The binder covers a patch on a PIN domain-containing protein from Pseudomonadota, where several helices and their adjoining loops present greasy side chains, backbone groups and some charges. The structures and binding effects described here may look convincing, but all are computed and none is measured.

Target sequence: MQNYPNIKLLLDTHVFLWLMNGENELSIKAKEILEQSLIDGSVAISAISLWEISMLHARERILLNQPCLTWIKRSLEAPGITLYPLTPEVTVESTSLPGGFHGDPADRIIVATARVLGIPLITRDQKILDYGKDNYLHCIKA

Starting binder, a 65-residue minibinder: MSEAEKKLFEKILKKAEEIAKEKGRSKVTKKDAAEATLELYKESGNPGYGDSAVVYKEVVKELEQ

Every change is made in the binder, and residues belong to the binder unless marked as the target's.

## Candidate 1

What happens with G48Y, in the loop before helix 3, and D51S, within that helix?

Result: The pair is predicted to be damaging, with no reliable binding pose. G48 grazed target residues L19 to G22, and D51 hydrogen-bonded to target N65. Tyrosine may crowd the loop, while serine may fall short of that bond.

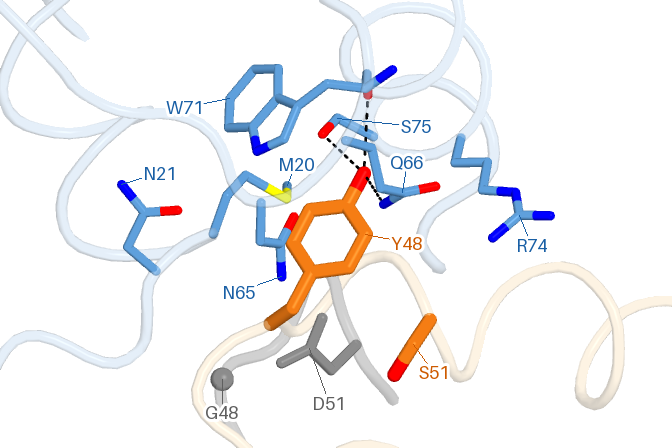
G48Y and D51S near target M20, N21 and N65, with old side chains gray, new ones orange and target residues blue. Only one of the repeated predictions is pictured each time, with dashes for its possible hydrogen bonds; the text goes by what most predictions agree on, which may be fewer bonds.

## Candidate 2

How does the starting design respond to G48A and G50F?

Result: It is predicted to bind more tightly, and both changes carry forward. A48 rests against target N21. F50, in helix 3, keeps glycine's backbone hydrogen bond to target M20 and adds a ring that meets target M20, Q66, W71, R74 and S75. Covering that surface plausibly outweighs the lost contacts of A34, Y41 and D51 with target P79, L19 and N65, respectively.

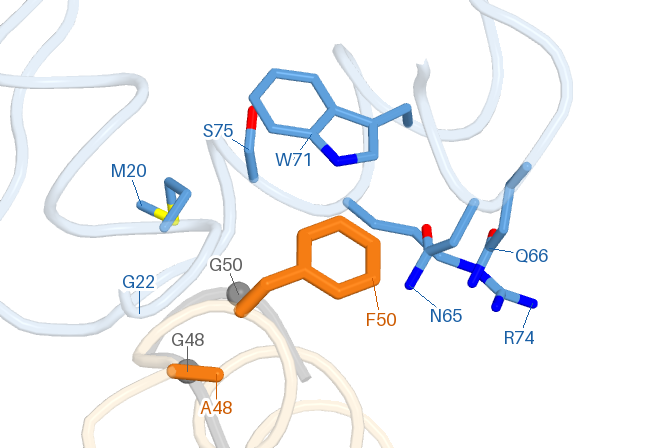
G50F and G48A with target M20, G22, Q66, W71, R74 and S75.

## Candidate 3

What follows from Y41L in helix 2 and Y56R in helix 3?

Result: This candidate underperforms badly in silico against the best design so far, and its placement is uncertain. Y41 only brushed target L19 and E35, but Y56 lay against target P79. Aromatic rings pair well with proline, and arginine may be a poor substitute.

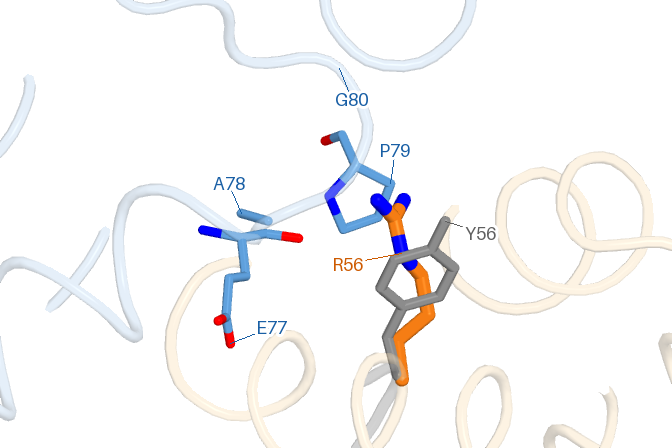
Y56R, overlaid on the earlier pose, with target E77 to G80.

## Candidate 4

How does helix 3 take F50W, A53F and V54E?

Result: The combination is computed to be strongly unfavorable. F53 extends alanine's contact with target A78 to E77 and P79, and E54 turns a nonpolar contact with target R74 into a salt bridge. Yet W50 loses target Q66 and the backbone bond to M20, while Y49 loses its backbone bond to target L19 and its contact with target L38. The larger rings may push the helix out of its seat.

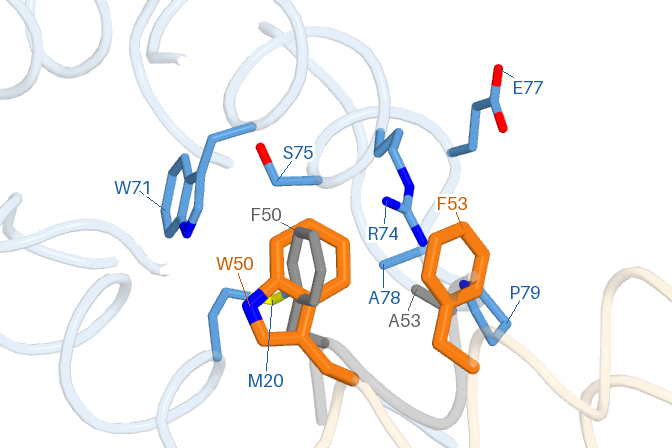
F50W and A53F with target M20, W71, R74, A78 and P79.

## Candidate 5

What about F50P, Y56M and K57E, also in helix 3?

Result: Binding is predicted to be much weaker, and no dependable pose emerges. Proline lacks both F50's aromatic ring and a backbone NH for bonding to target M20. Methionine removes the ring beside target P79, and glutamate may repel target E77, which K57 touched.

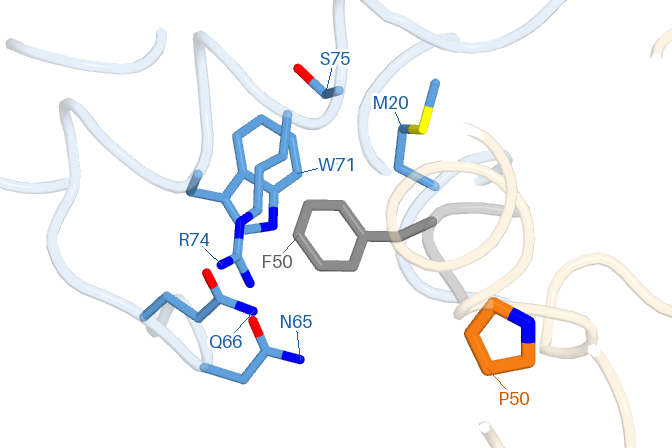
F50P, overlaid on the earlier pose, with target M20, W71 and R74.

## Candidate 6

Where do Y41M and the loop change P47V lead?

Result: They are predicted to be highly deleterious. Y41 and P47 skimmed the target around L19, and neither replacement holds a lasting contact. K42 gains a salt bridge to target E35, but T37 leaves target P79 and Y49 loses its backbone bond to target L19. Peripheral residues may therefore help position central ones.

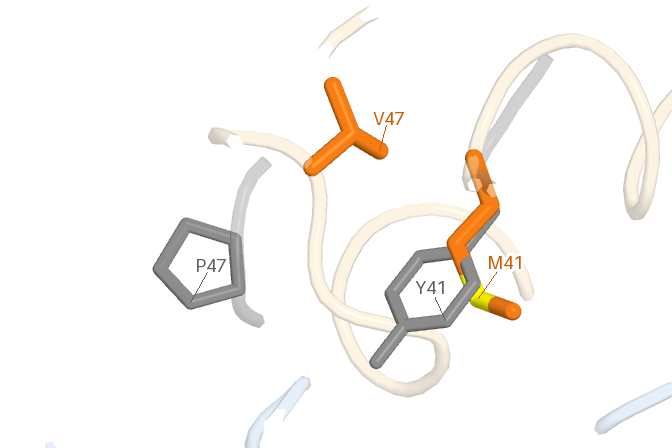
P47V and Y41M, with the old binder overlaid on the new pose and no target residue near enough to draw.

## Candidate 7

What do Y49F and A53P do in helix 3?

Result: Their predicted effect is severely damaging, leaving the pose unresolved. Y49 nestled among target L19, M20, L38, A78 and P79 and hydrogen-bonded to that proline's backbone. Phenylalanine lacks the hydroxyl for such a bond, and proline at 53 may distort the helix where alanine met target A78.

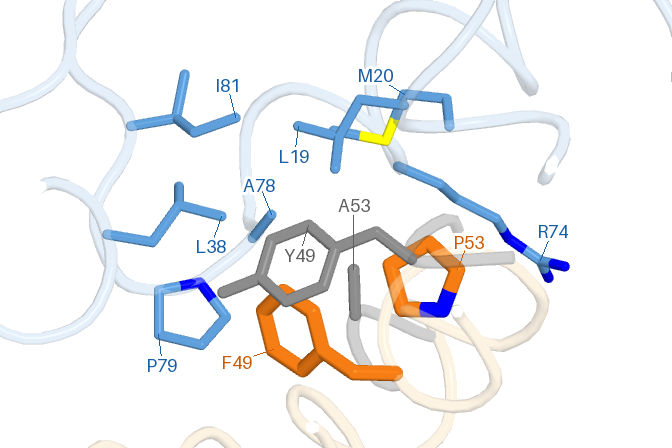
Y49F and A53P, overlaid on the earlier pose, with target L19, M20, A78 and P79.

## Candidate 8

How does leucine fare in helix 2 and the loop, as A34L and A48L?

Result: The design is predicted to bind far more weakly, without a trustworthy pose. A34 just reached target P79, and A48 sat against target N21. Leucine may be too bulky near the target's loop, though the two changes cannot be separated.

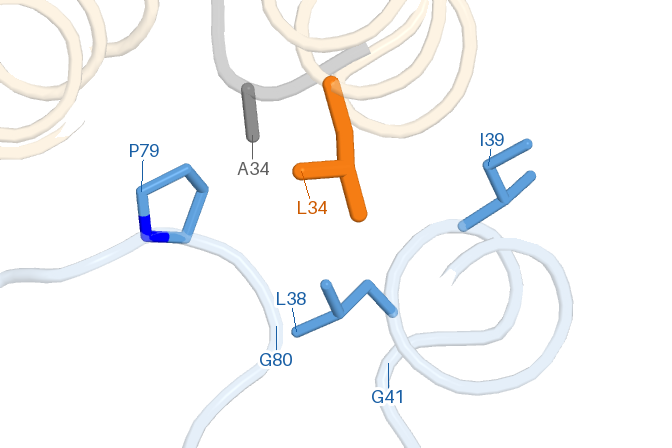
A34L with target L38, I39 and P79.

## Candidate 9

And A34Y, P47L and A48L together?

Result: These too are computed to be very unfavorable, with no settled placement. The original residues lay by target P79, L19 and G22, and N21, respectively. A48L recurs from candidate 8, which makes it a suspect without proving it responsible.

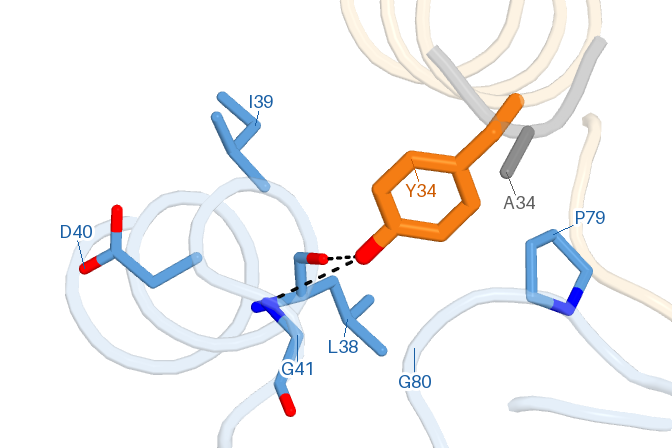
A34Y with target L38, I39, G41 and P79.

## Candidate 10

What comes of L38N in helix 2 with V54Y and Y56W in helix 3?

Result: The trio underperforms by a wide margin in silico and cannot be placed reliably. Binder L38 touched target L38, I39 and P79, a greasy patch likely ill suited to asparagine. The larger rings at 54 and 56 may also crowd target R74 and P79.

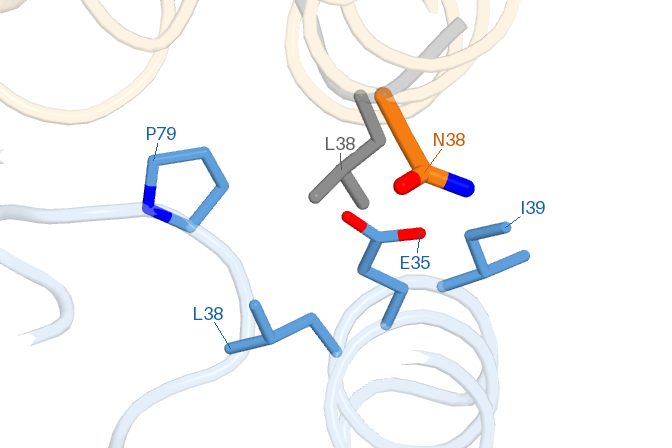
L38N, overlaid on the earlier pose, with target L38, I39 and P79.

## Candidate 11

What is the effect of A34E with F50L?

Result: A large deleterious effect is predicted, and the binding mode is unclear. Leucine stays hydrophobic but may not cover target M20, W71 and R74 as F50's flat ring did. Glutamate also brings charge near the nonpolar target P79.

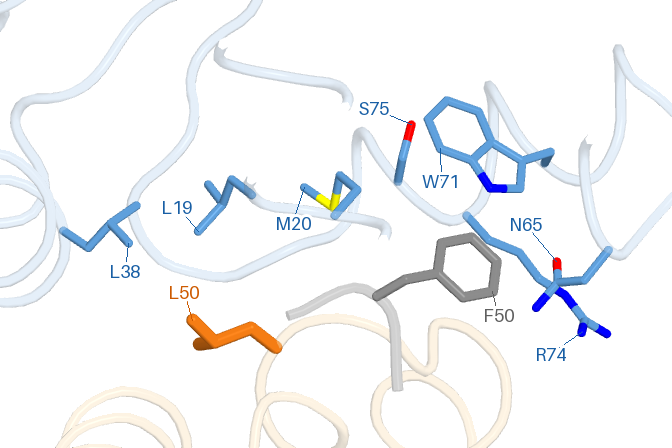
F50L, overlaid on the earlier pose, with target M20, W71 and R74.

## Candidate 12

How do A34F, A48S and Y49W work out?

Result: Much weaker binding is predicted, with no convincing pose. Tryptophan drops Y49's hydroxyl and may overfill its place between target L19 and P79. The effects of phenylalanine near target P79 and serine near target N21 cannot be untangled from that.

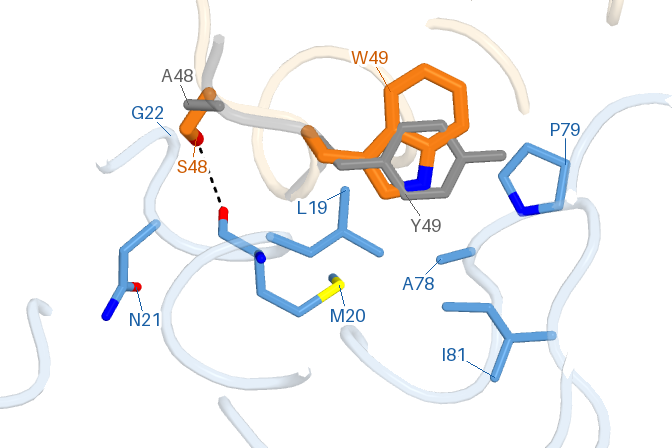
Y49W and A48S with target L19, M20, N21 and P79.

## Candidate 13

What if helix 2 takes T37H and L38E, and helix 3 takes K57R?

Result: The set is predicted to be heavily damaging, and its pose is in doubt. Arginine preserves the positive charge beside target E77. Likelier costs are glutamate against target L38 and I39, or histidine crowding target P79, where T37 rested.

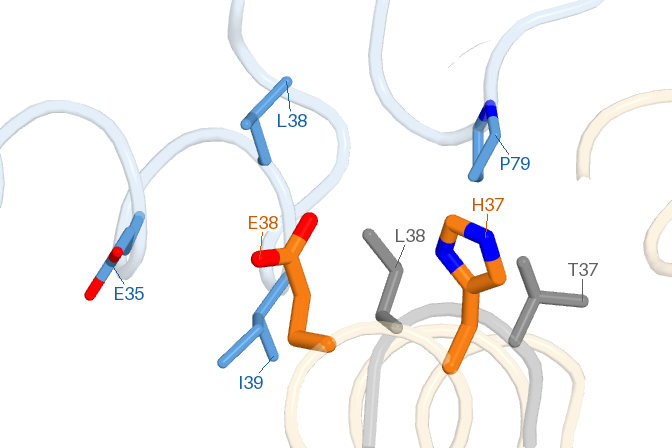
L38E and T37H with target E35, L38, I39 and P79.

## Candidate 14

How do L38Y and A48T compare with the best design so far?

Result: They are computed to be unfavorable. Y38 keeps target L38 and I39 but trades P79 for E35, while T48 still meets target N21. Binder E35 reaches target I39, and K42 forms a salt bridge to target E35. However, Y49 again loses its backbone bond to target L19, suggesting a shift that the gains do not repay.

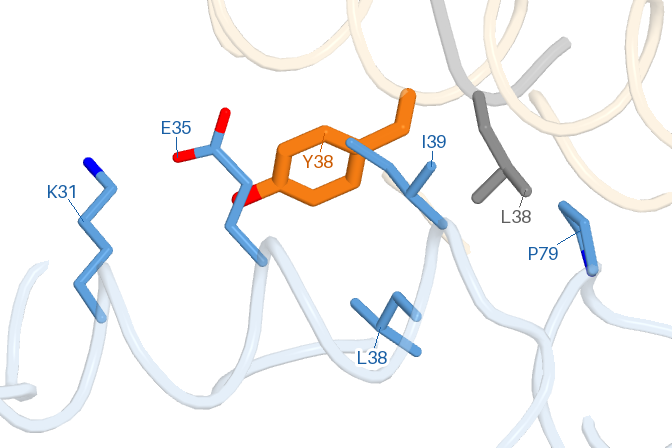
L38Y with target E35, L38, I39 and P79.

## Candidate 15

What do L38Q, Y49F and F50L bring?

Result: The candidate falls far behind in silico, with no credible pose. It puts a polar amide by target L38 and I39, removes the hydroxyl near target P79, and gives up the ring against target W71. Any of these could contribute.

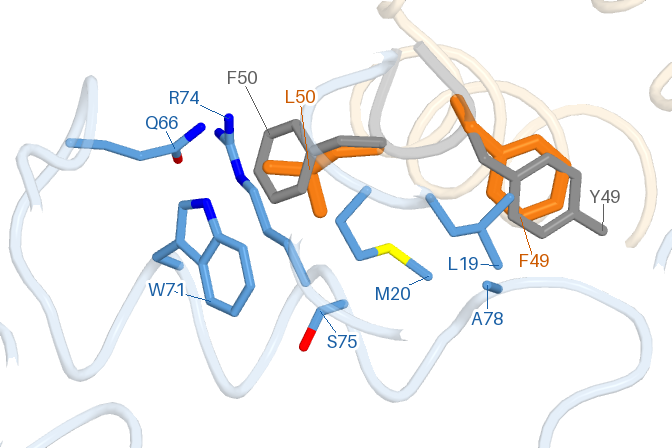
F50L and Y49F with target L19, M20, W71 and A78.

## Candidate 16

What happens with Y41I, Y49R and Y56E?

Result: Replacing these tyrosines is predicted to be strongly deleterious, and the binder's position is undetermined. Isoleucine alters a light contact with target L19 and E35. Probably more serious, charges replace the rings that lay against target L19, M20 and P79.

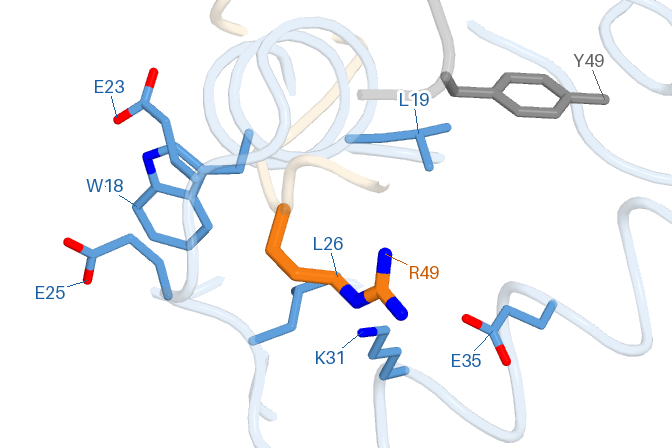
Y49R, overlaid on the earlier pose, with target W18, L19, E23 and E35.

## Candidate 17

What follows from A34H, P47N and A48S?

Result: They are predicted to be highly advantageous, and all three carry forward. H34 now sits firmly against target P79 and hydrogen-bonds to the backbone of target L38. S48 exchanges alanine's contact with target N21 for a hydrogen bond to the backbone of target M20. N47, like proline, only skims target L19 and G22, and Y41 regains its contact with target L19.

The new bonds plausibly secure both helix 2 and the loop. No single change earns the credit, and A48S also appeared in candidate 12, so its company matters.

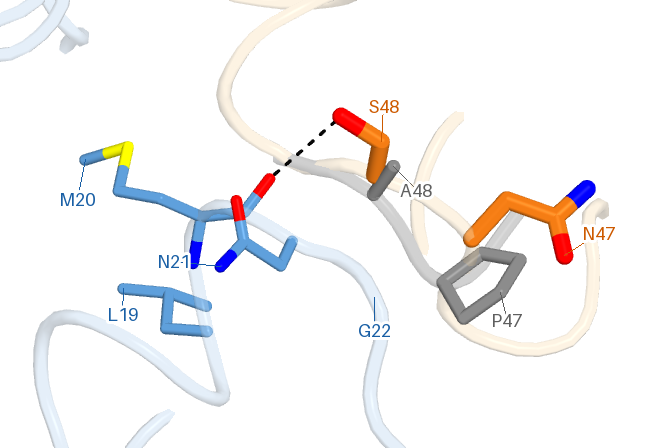
A48S and P47N with target L19 to G22.

## Candidate 18

How does this design respond to K42S in helix 2 and Y56F in helix 3?

Result: It is predicted to bind more weakly. S42 hydrogen-bonds to target E35, which lysine lay against, and F56 still meets target P79. Y41 gains contact with target E35, while N46 touches target N24 and hydrogen-bonds to target K31. These contacts do not explain the decline.

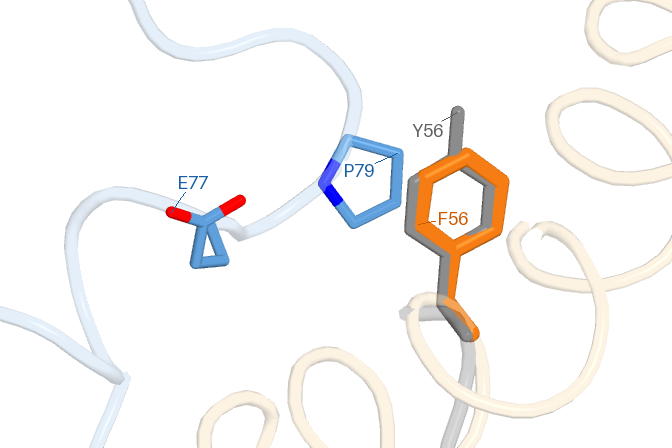
Y56F with target E77 and P79.

## Candidate 19

What about Y41R, S48A and V54T?

Result: The changes are computed to be markedly unfavorable, with no secure pose. Alanine cannot make serine's side-chain bond to the backbone of target M20. Arginine replaces the ring on target L19, and threonine makes the contact with target R74 more polar.

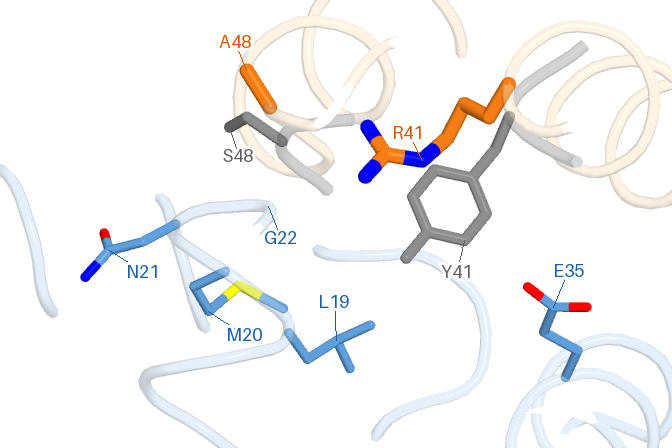
S48A and Y41R with target L19, M20 and E35.

## What the predictions favor

The best design overall is candidate 17, carrying A34H, P47N, G48S and G50F. It far outperforms the start in silico, and its interface is predicted with confidence.

Final sequence: MSEAEKKLFEKILKKAEEIAKEKGRSKVTKKDAHEATLELYKESGNNSYFDSAVVYKEVVKELEQ

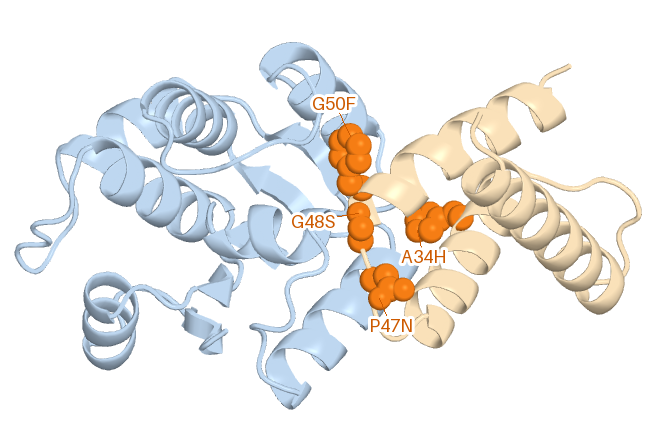
The final complex, with the target pale blue, the binder pale orange and side chains that differ from the start as orange spheres.

Because changes always came in groups, each preference is an inference. The predictions favor an aromatic center: Y49 among target L19, M20 and P79, with its hydroxyl available for bonding, and F50 against target M20, W71 and R74. Both also bond to the target through their backbones.

Around them, the modelled interface uses histidine at 34 and a small serine at 48 to hydrogen-bond to the target's backbone. Leucine at 38 covers target L38 and I39, while tyrosines at 41 and 56 cover target L19 and P79. Compact T37, A53 and V54 fit against target P79, A78 and R74. K42 and N46 meet target E35, and K57 forms a salt bridge with target E77.

The predictions argue against bulk at 48, polar or charged residues at 38, proline in helix 3, and replacing either central ring. They also discourage gaining a salt bridge at the expense of the backbone bonds to target L19 and M20.